# Mutating a nanobody against PqqD

The starting design was a 117-residue nanobody (VHH) modelled against coenzyme PQQ synthesis protein D (PqqD) from Clostridia.

Target sequence: MKYTILPGIVRTEVCGETMLVACGSARGKAPYARMLNETAAFLWKQLELGRDEAAIIAALTEEYGIDEQTARAAYSSFAQKLKESGYLLEE

Starting design: QVQLAESGGGLVQPGGSLRLSCSASGGSGDPNAMGWYRQAPGKQRELVASIFEVLGGVTNYADSVKGRFTISRDNVEKRVYLEMNNLKPEDTAVYYCNAVVREDNYWGQGTQVTVSS

Numbering is sequential along each chain and follows no antibody scheme. All structures and outcomes here were predicted computationally, and none was checked by experiment.

The nanobody sat on a largely helical face, mainly through CDR2. Its F52 lay against target T39, L60, Y64, I66, T70 and A74, and V54, L55 and V58 extended the nonpolar contact toward target A40, A73, F78 and L82. Binder N32 and S50 hydrogen-bonded to target T39 and T70, respectively, and R102 in CDR3 formed a salt bridge with target E38.

A script chose each trial's mutations and applied them to the reference, the best design so far.

## CDR2 and its surroundings

In trial 1, N32->H, S50->F and V54->I together appeared to disfavor predicted binding. All three enlarged interface side chains, and phenylalanine lacked the hydroxyl that S50 had offered target T70. The variant could not be placed confidently, so its contacts offered no explanation.

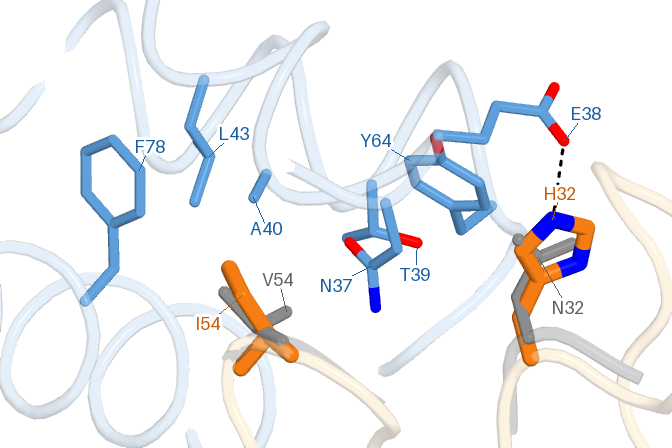
V54->I and N32->H near target T39, A40, Y64 and F78, with old side chains gray, new ones orange and target residues blue. Here and below, any dashes link polar atoms that lie close in one sampled model; the description keeps to bonds found in a majority of the models.

The trial 2 changes, S50->N, F52->S and R102->W, seemed to hurt predicted binding badly. Serine gave up the broad ring at 52, and tryptophan could not form a salt bridge with target E38. Either loss might have mattered, but the pose was too uncertain to tell.

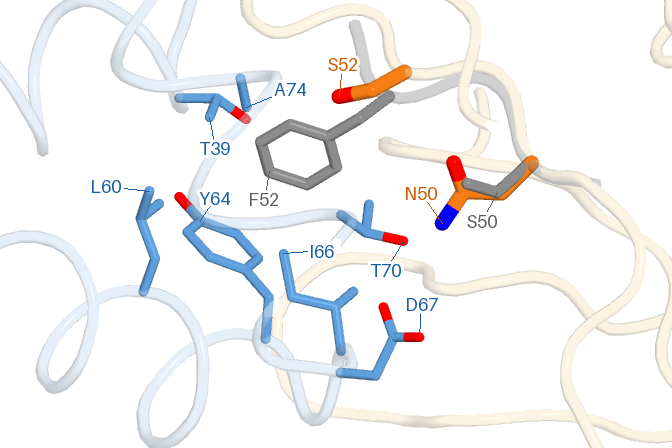
F52->S and S50->N, with the variant laid onto the earlier design's pose near target T39, Y64, I66 and T70.

After G56->T in trial 3, the binder was predicted to hold the target more loosely than the reference did. The glycine had only grazed target K81, and no reliable pose emerged for threonine. This part of the loop may have needed glycine's small size or backbone freedom.

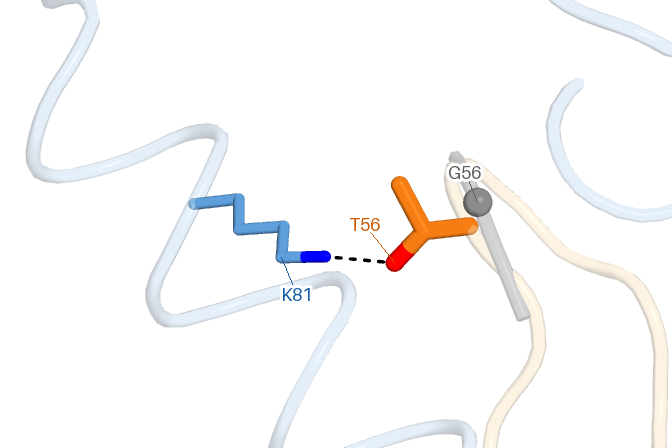
G56->T beside target K81.

Taken together, F52->Y, E53->Y and E103->K in trial 4 appeared to strongly disfavor modelled binding. F52 had been well surrounded, E53 had bonded to target N37 through the backbone, and E103 had brushed target E63 and Y64. With the new placement uncertain, no single cause could be identified.

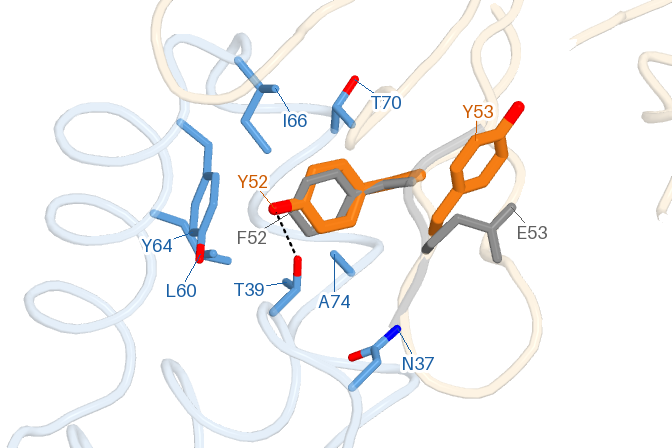
F52->Y and E53->Y near target N37, T39, Y64, I66 and T70.

Trial 5's E53->Q, L55->I and G56->L seemed to hurt predicted binding severely. L55 had rested on target A40, F78, K81 and L82, but the variant gave no dependable pose for comparison. Losing G56 again may have contributed.

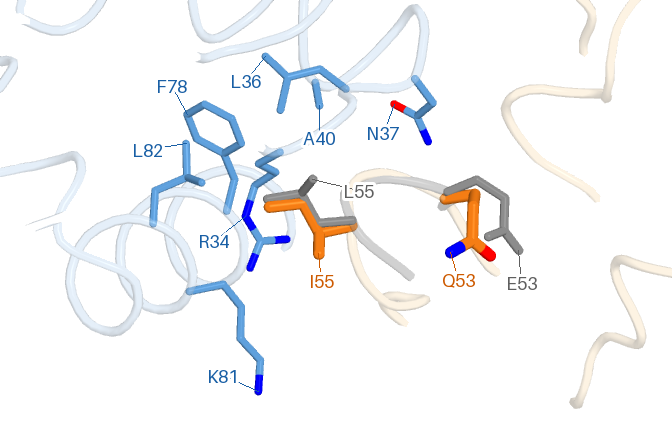
L55->I and E53->Q near target N37, A40, F78, K81 and L82.

After G57->E in trial 6, the binder was expected to hold on more tightly than the reference, which it replaced. Neither residue touched the target steadily. Elsewhere, N32 lost its hydrogen bond to target T39, F52 left target L60, and V100 left target Y64. The contacts did not explain the gain.

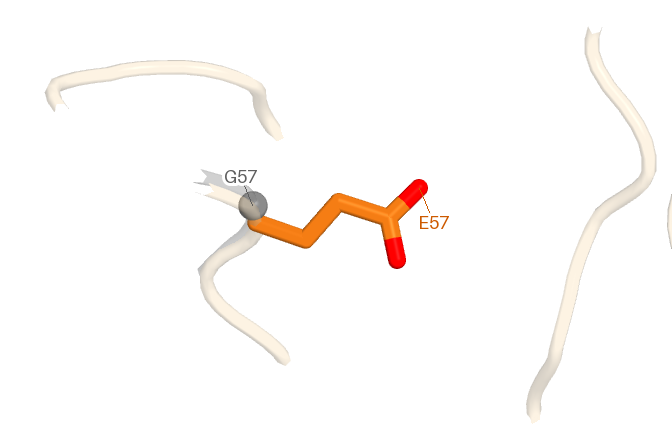
G57->E, with no target residue close enough to be drawn.

As a set, G29->L, F52->M and E103->R in trial 7 appeared to favor predicted binding, and all three were carried forward. Position 29 still made no steady contact. M52 kept only target I66 from the ring's partners, while V54 gained a backbone hydrogen bond to target N37.

Where E103 had made glancing contact, R103 lay on target E63 and Y64 and hydrogen-bonded to the backbone of target E62. A positive charge plausibly suited this acidic patch, although lysine there had been part of trial 4's poor result. No mutation could be credited alone.

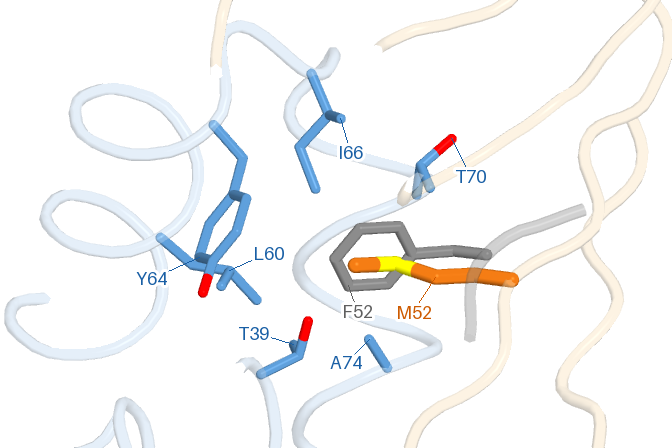
F52->M among target T39, L60, Y64, I66, T70 and A74.

## Binder position 55

The L55->E change in trial 8 seemed to do little to predicted binding, and leucine stayed. Glutamate gained a salt bridge with target R34 and kept contact with target A40, F78 and L82. It stopped packing on target K81 but preserved the backbone hydrogen bond to it. The cost of partly burying a charge may have offset the bridge.

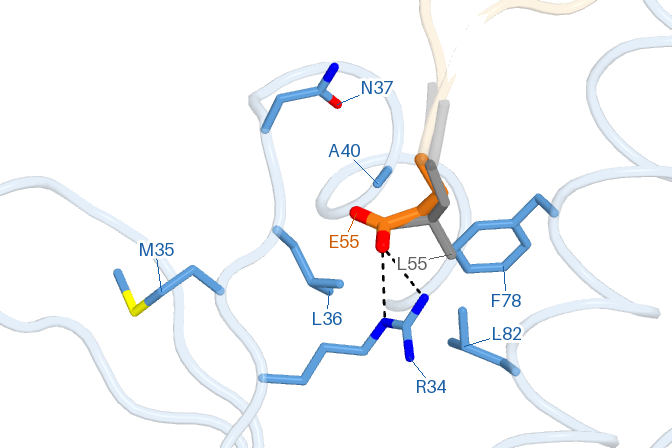
L55->E near target R34, A40, F78 and L82.

After L55->W in trial 9, the modelled hold was about as tight as that of the reference, which was retained. Tryptophan kept leucine's partners, reached target R34 and L36, and hydrogen-bonded to the backbone of target M35. However, binder V54 lost target A40 and F78, and E53 lost its bond to target N37. The larger ring apparently gained contacts at its neighbors' expense.

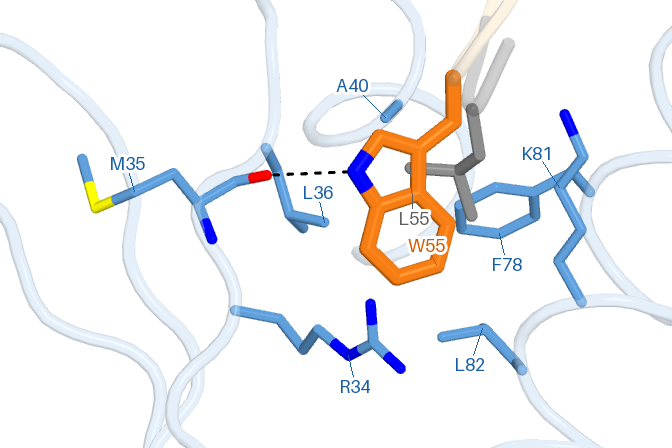
L55->W near target R34, M35, L36, A40 and F78.

Taken on its own, L55->Q in trial 10 appeared neutral for predicted binding and was not kept. Glutamine hydrogen-bonded to target R34 and the M35 backbone, but no longer packed on target K81 or L82. All three single replacements preserved contact with target A40 and F78 and the backbone bond to K81, which may explain the tolerance.

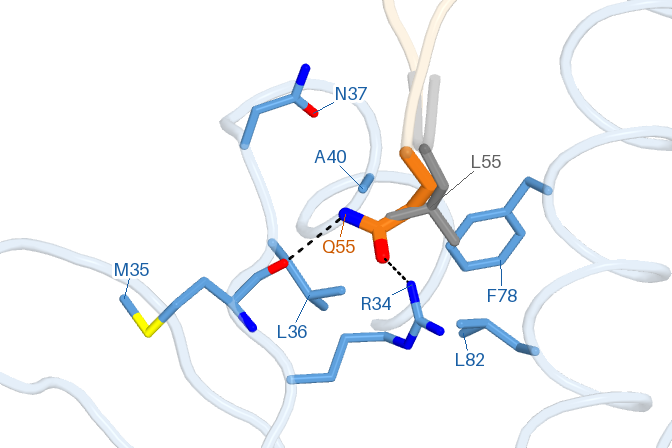
L55->Q near target R34, M35, L36, A40 and F78.

## Across the three CDRs

Trial 11's N105->S change seemed to leave predicted binding about the same, and the reference stood. Asparagine had only skimmed target G65, and serine made no steady contact, so there was probably little to lose. Binder V54 also stopped packing on target T39.

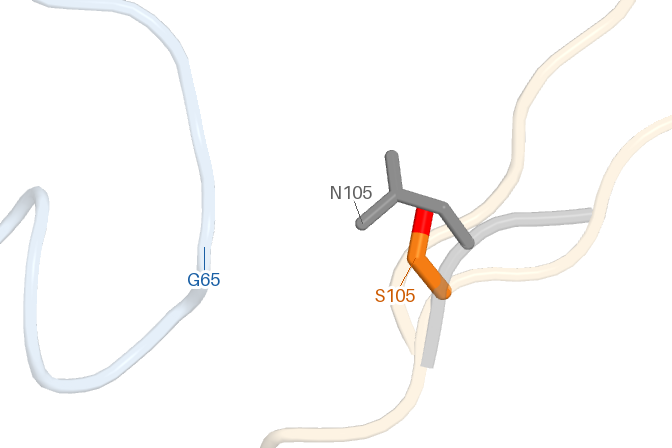
N105->S beside target G65.

After G56->Y, R102->Y and R103->L in trial 12, the predicted hold was looser than the reference's. Y56 packed on target K81, but binder L55 lost its backbone bond to that residue. Position 102 traded slight contact with target E38 for slight contact around target Y64. L103 still lay on target E63 and Y64 but lacked arginine's charge and its bond to the E62 backbone. The lost hydrogen bonds were plausible causes, though their effects could not be separated.

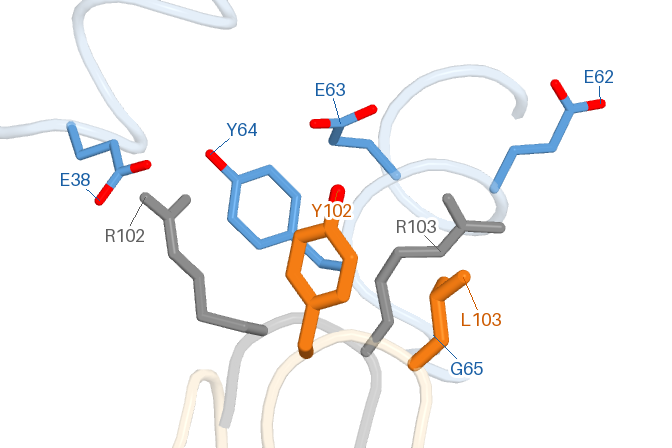
R103->L and R102->Y near target E38, E62, E63, Y64 and G65.

By itself, V58->M in trial 13 appeared to favor modelled binding, and this design became the reference. Valine had touched target A73 and S77, and methionine also reached A74. Its long, flexible side chain probably covered these small helix residues better. Binder L55 gained target L36 and V100 gained target G65, while V54 lost target A40 and its bond to N37.

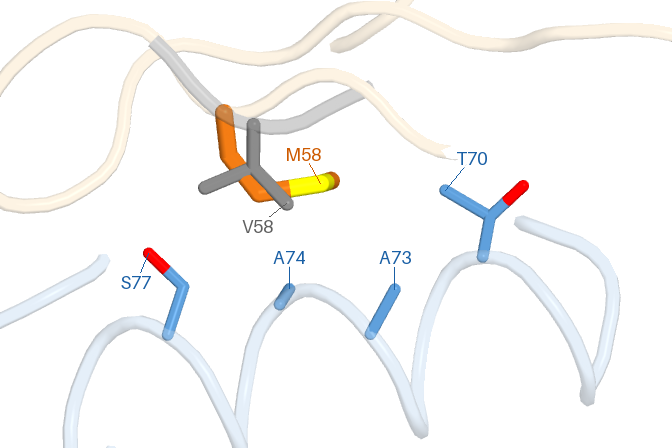
V58->M against target T70, A73, A74 and S77.

The N32->F change in trial 14 seemed to hurt predicted binding greatly. Asparagine had rested on target Y64, whereas the ring also spread over target T39, I66 and A74. Binder M52 shifted from target I66 to A74, and S50 lost both its packing and its hydrogen bond with target T70. Crowding was a likely cause, consistent with histidine's presence here in trial 1.

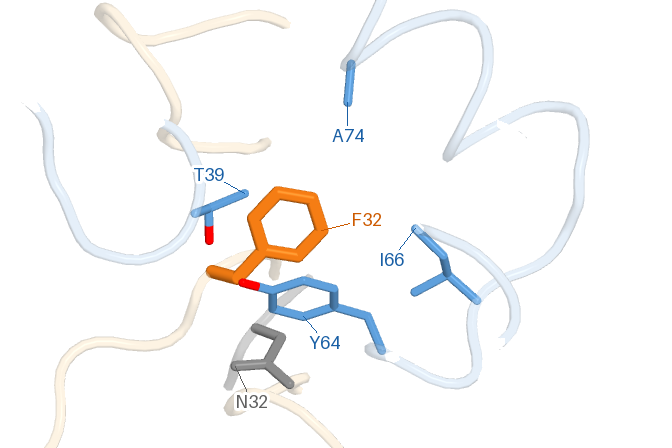
N32->F among target T39, Y64, I66 and A74.

After D104->E in trial 15, the binder was predicted to hold about as tightly as the reference, so aspartate stayed. The charge was unchanged, and neither side chain engaged the target steadily.

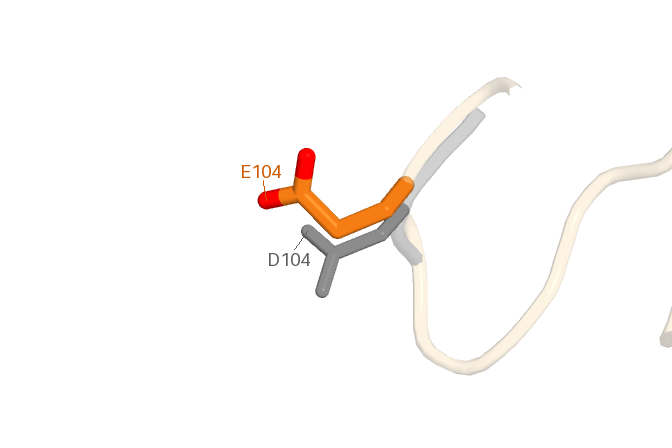
D104->E, with no target residue near enough to be drawn.

In trial 16, M52->I alone appeared to disfavor predicted binding and was rejected. Isoleucine touched target T70 and A74 instead of I66. Binder R102 regained its salt bridge with target E38, but L55, V100 and R103 lost target L36, G65 and Y64, respectively. Branching close to the backbone may have fitted less well than methionine's flexible chain.

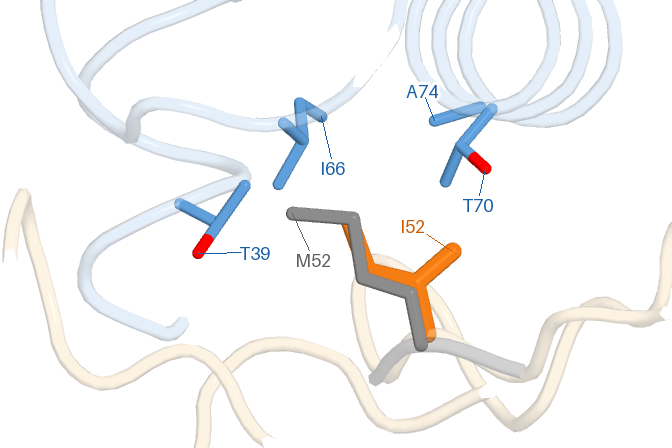
M52->I among target T39, I66, T70 and A74.

## The assembled interface

The best design came from trial 13 and carried G29->L, F52->M, G57->E, V58->M and E103->R. Its predicted binding was far better than the start's, and its interface was modelled confidently.

Final design: QVQLAESGGGLVQPGGSLRLSCSASGGSLDPNAMGWYRQAPGKQRELVASIMEVLGEMTNYADSVKGRFTISRDNVEKRVYLEMNNLKPEDTAVYYCNAVVRRDNYWGQGTQVTVSS

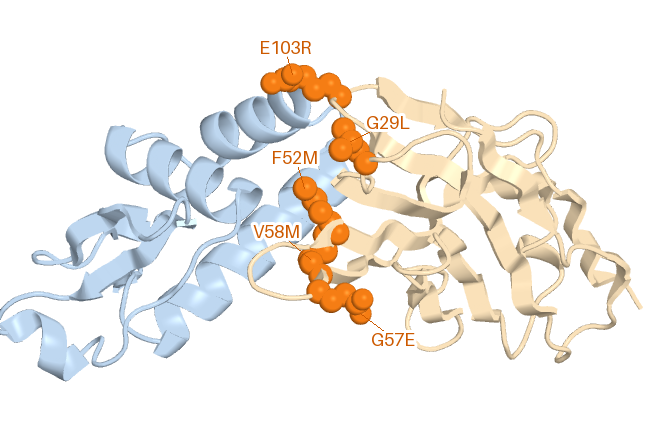
The whole final complex, with the target pale blue, the binder pale orange and side chains differing from the start as orange spheres.

## What PqqD wants from a binder

The predictions favored nonpolar CDR2 side chains along the site: M52 on target I66, V54 on target T39 and F78, and M58 over target A73, A74 and S77. Binder position 55 accepted varied chemistry while contact with target A40, F78 and the K81 backbone bond persisted.

The best model also kept small, polar S50 bonded to target T70, and framework Y37 bonded to target D67. Arginine at binder 103 lay beside target E63 and Y64, though its benefit was never isolated. Glutamate at binder 57 was favored without steady contact.

The predictions argued against phenylalanine at binder 32, isoleucine at 52 and replacing G56, and extra contacts did not reliably mean better predicted binding.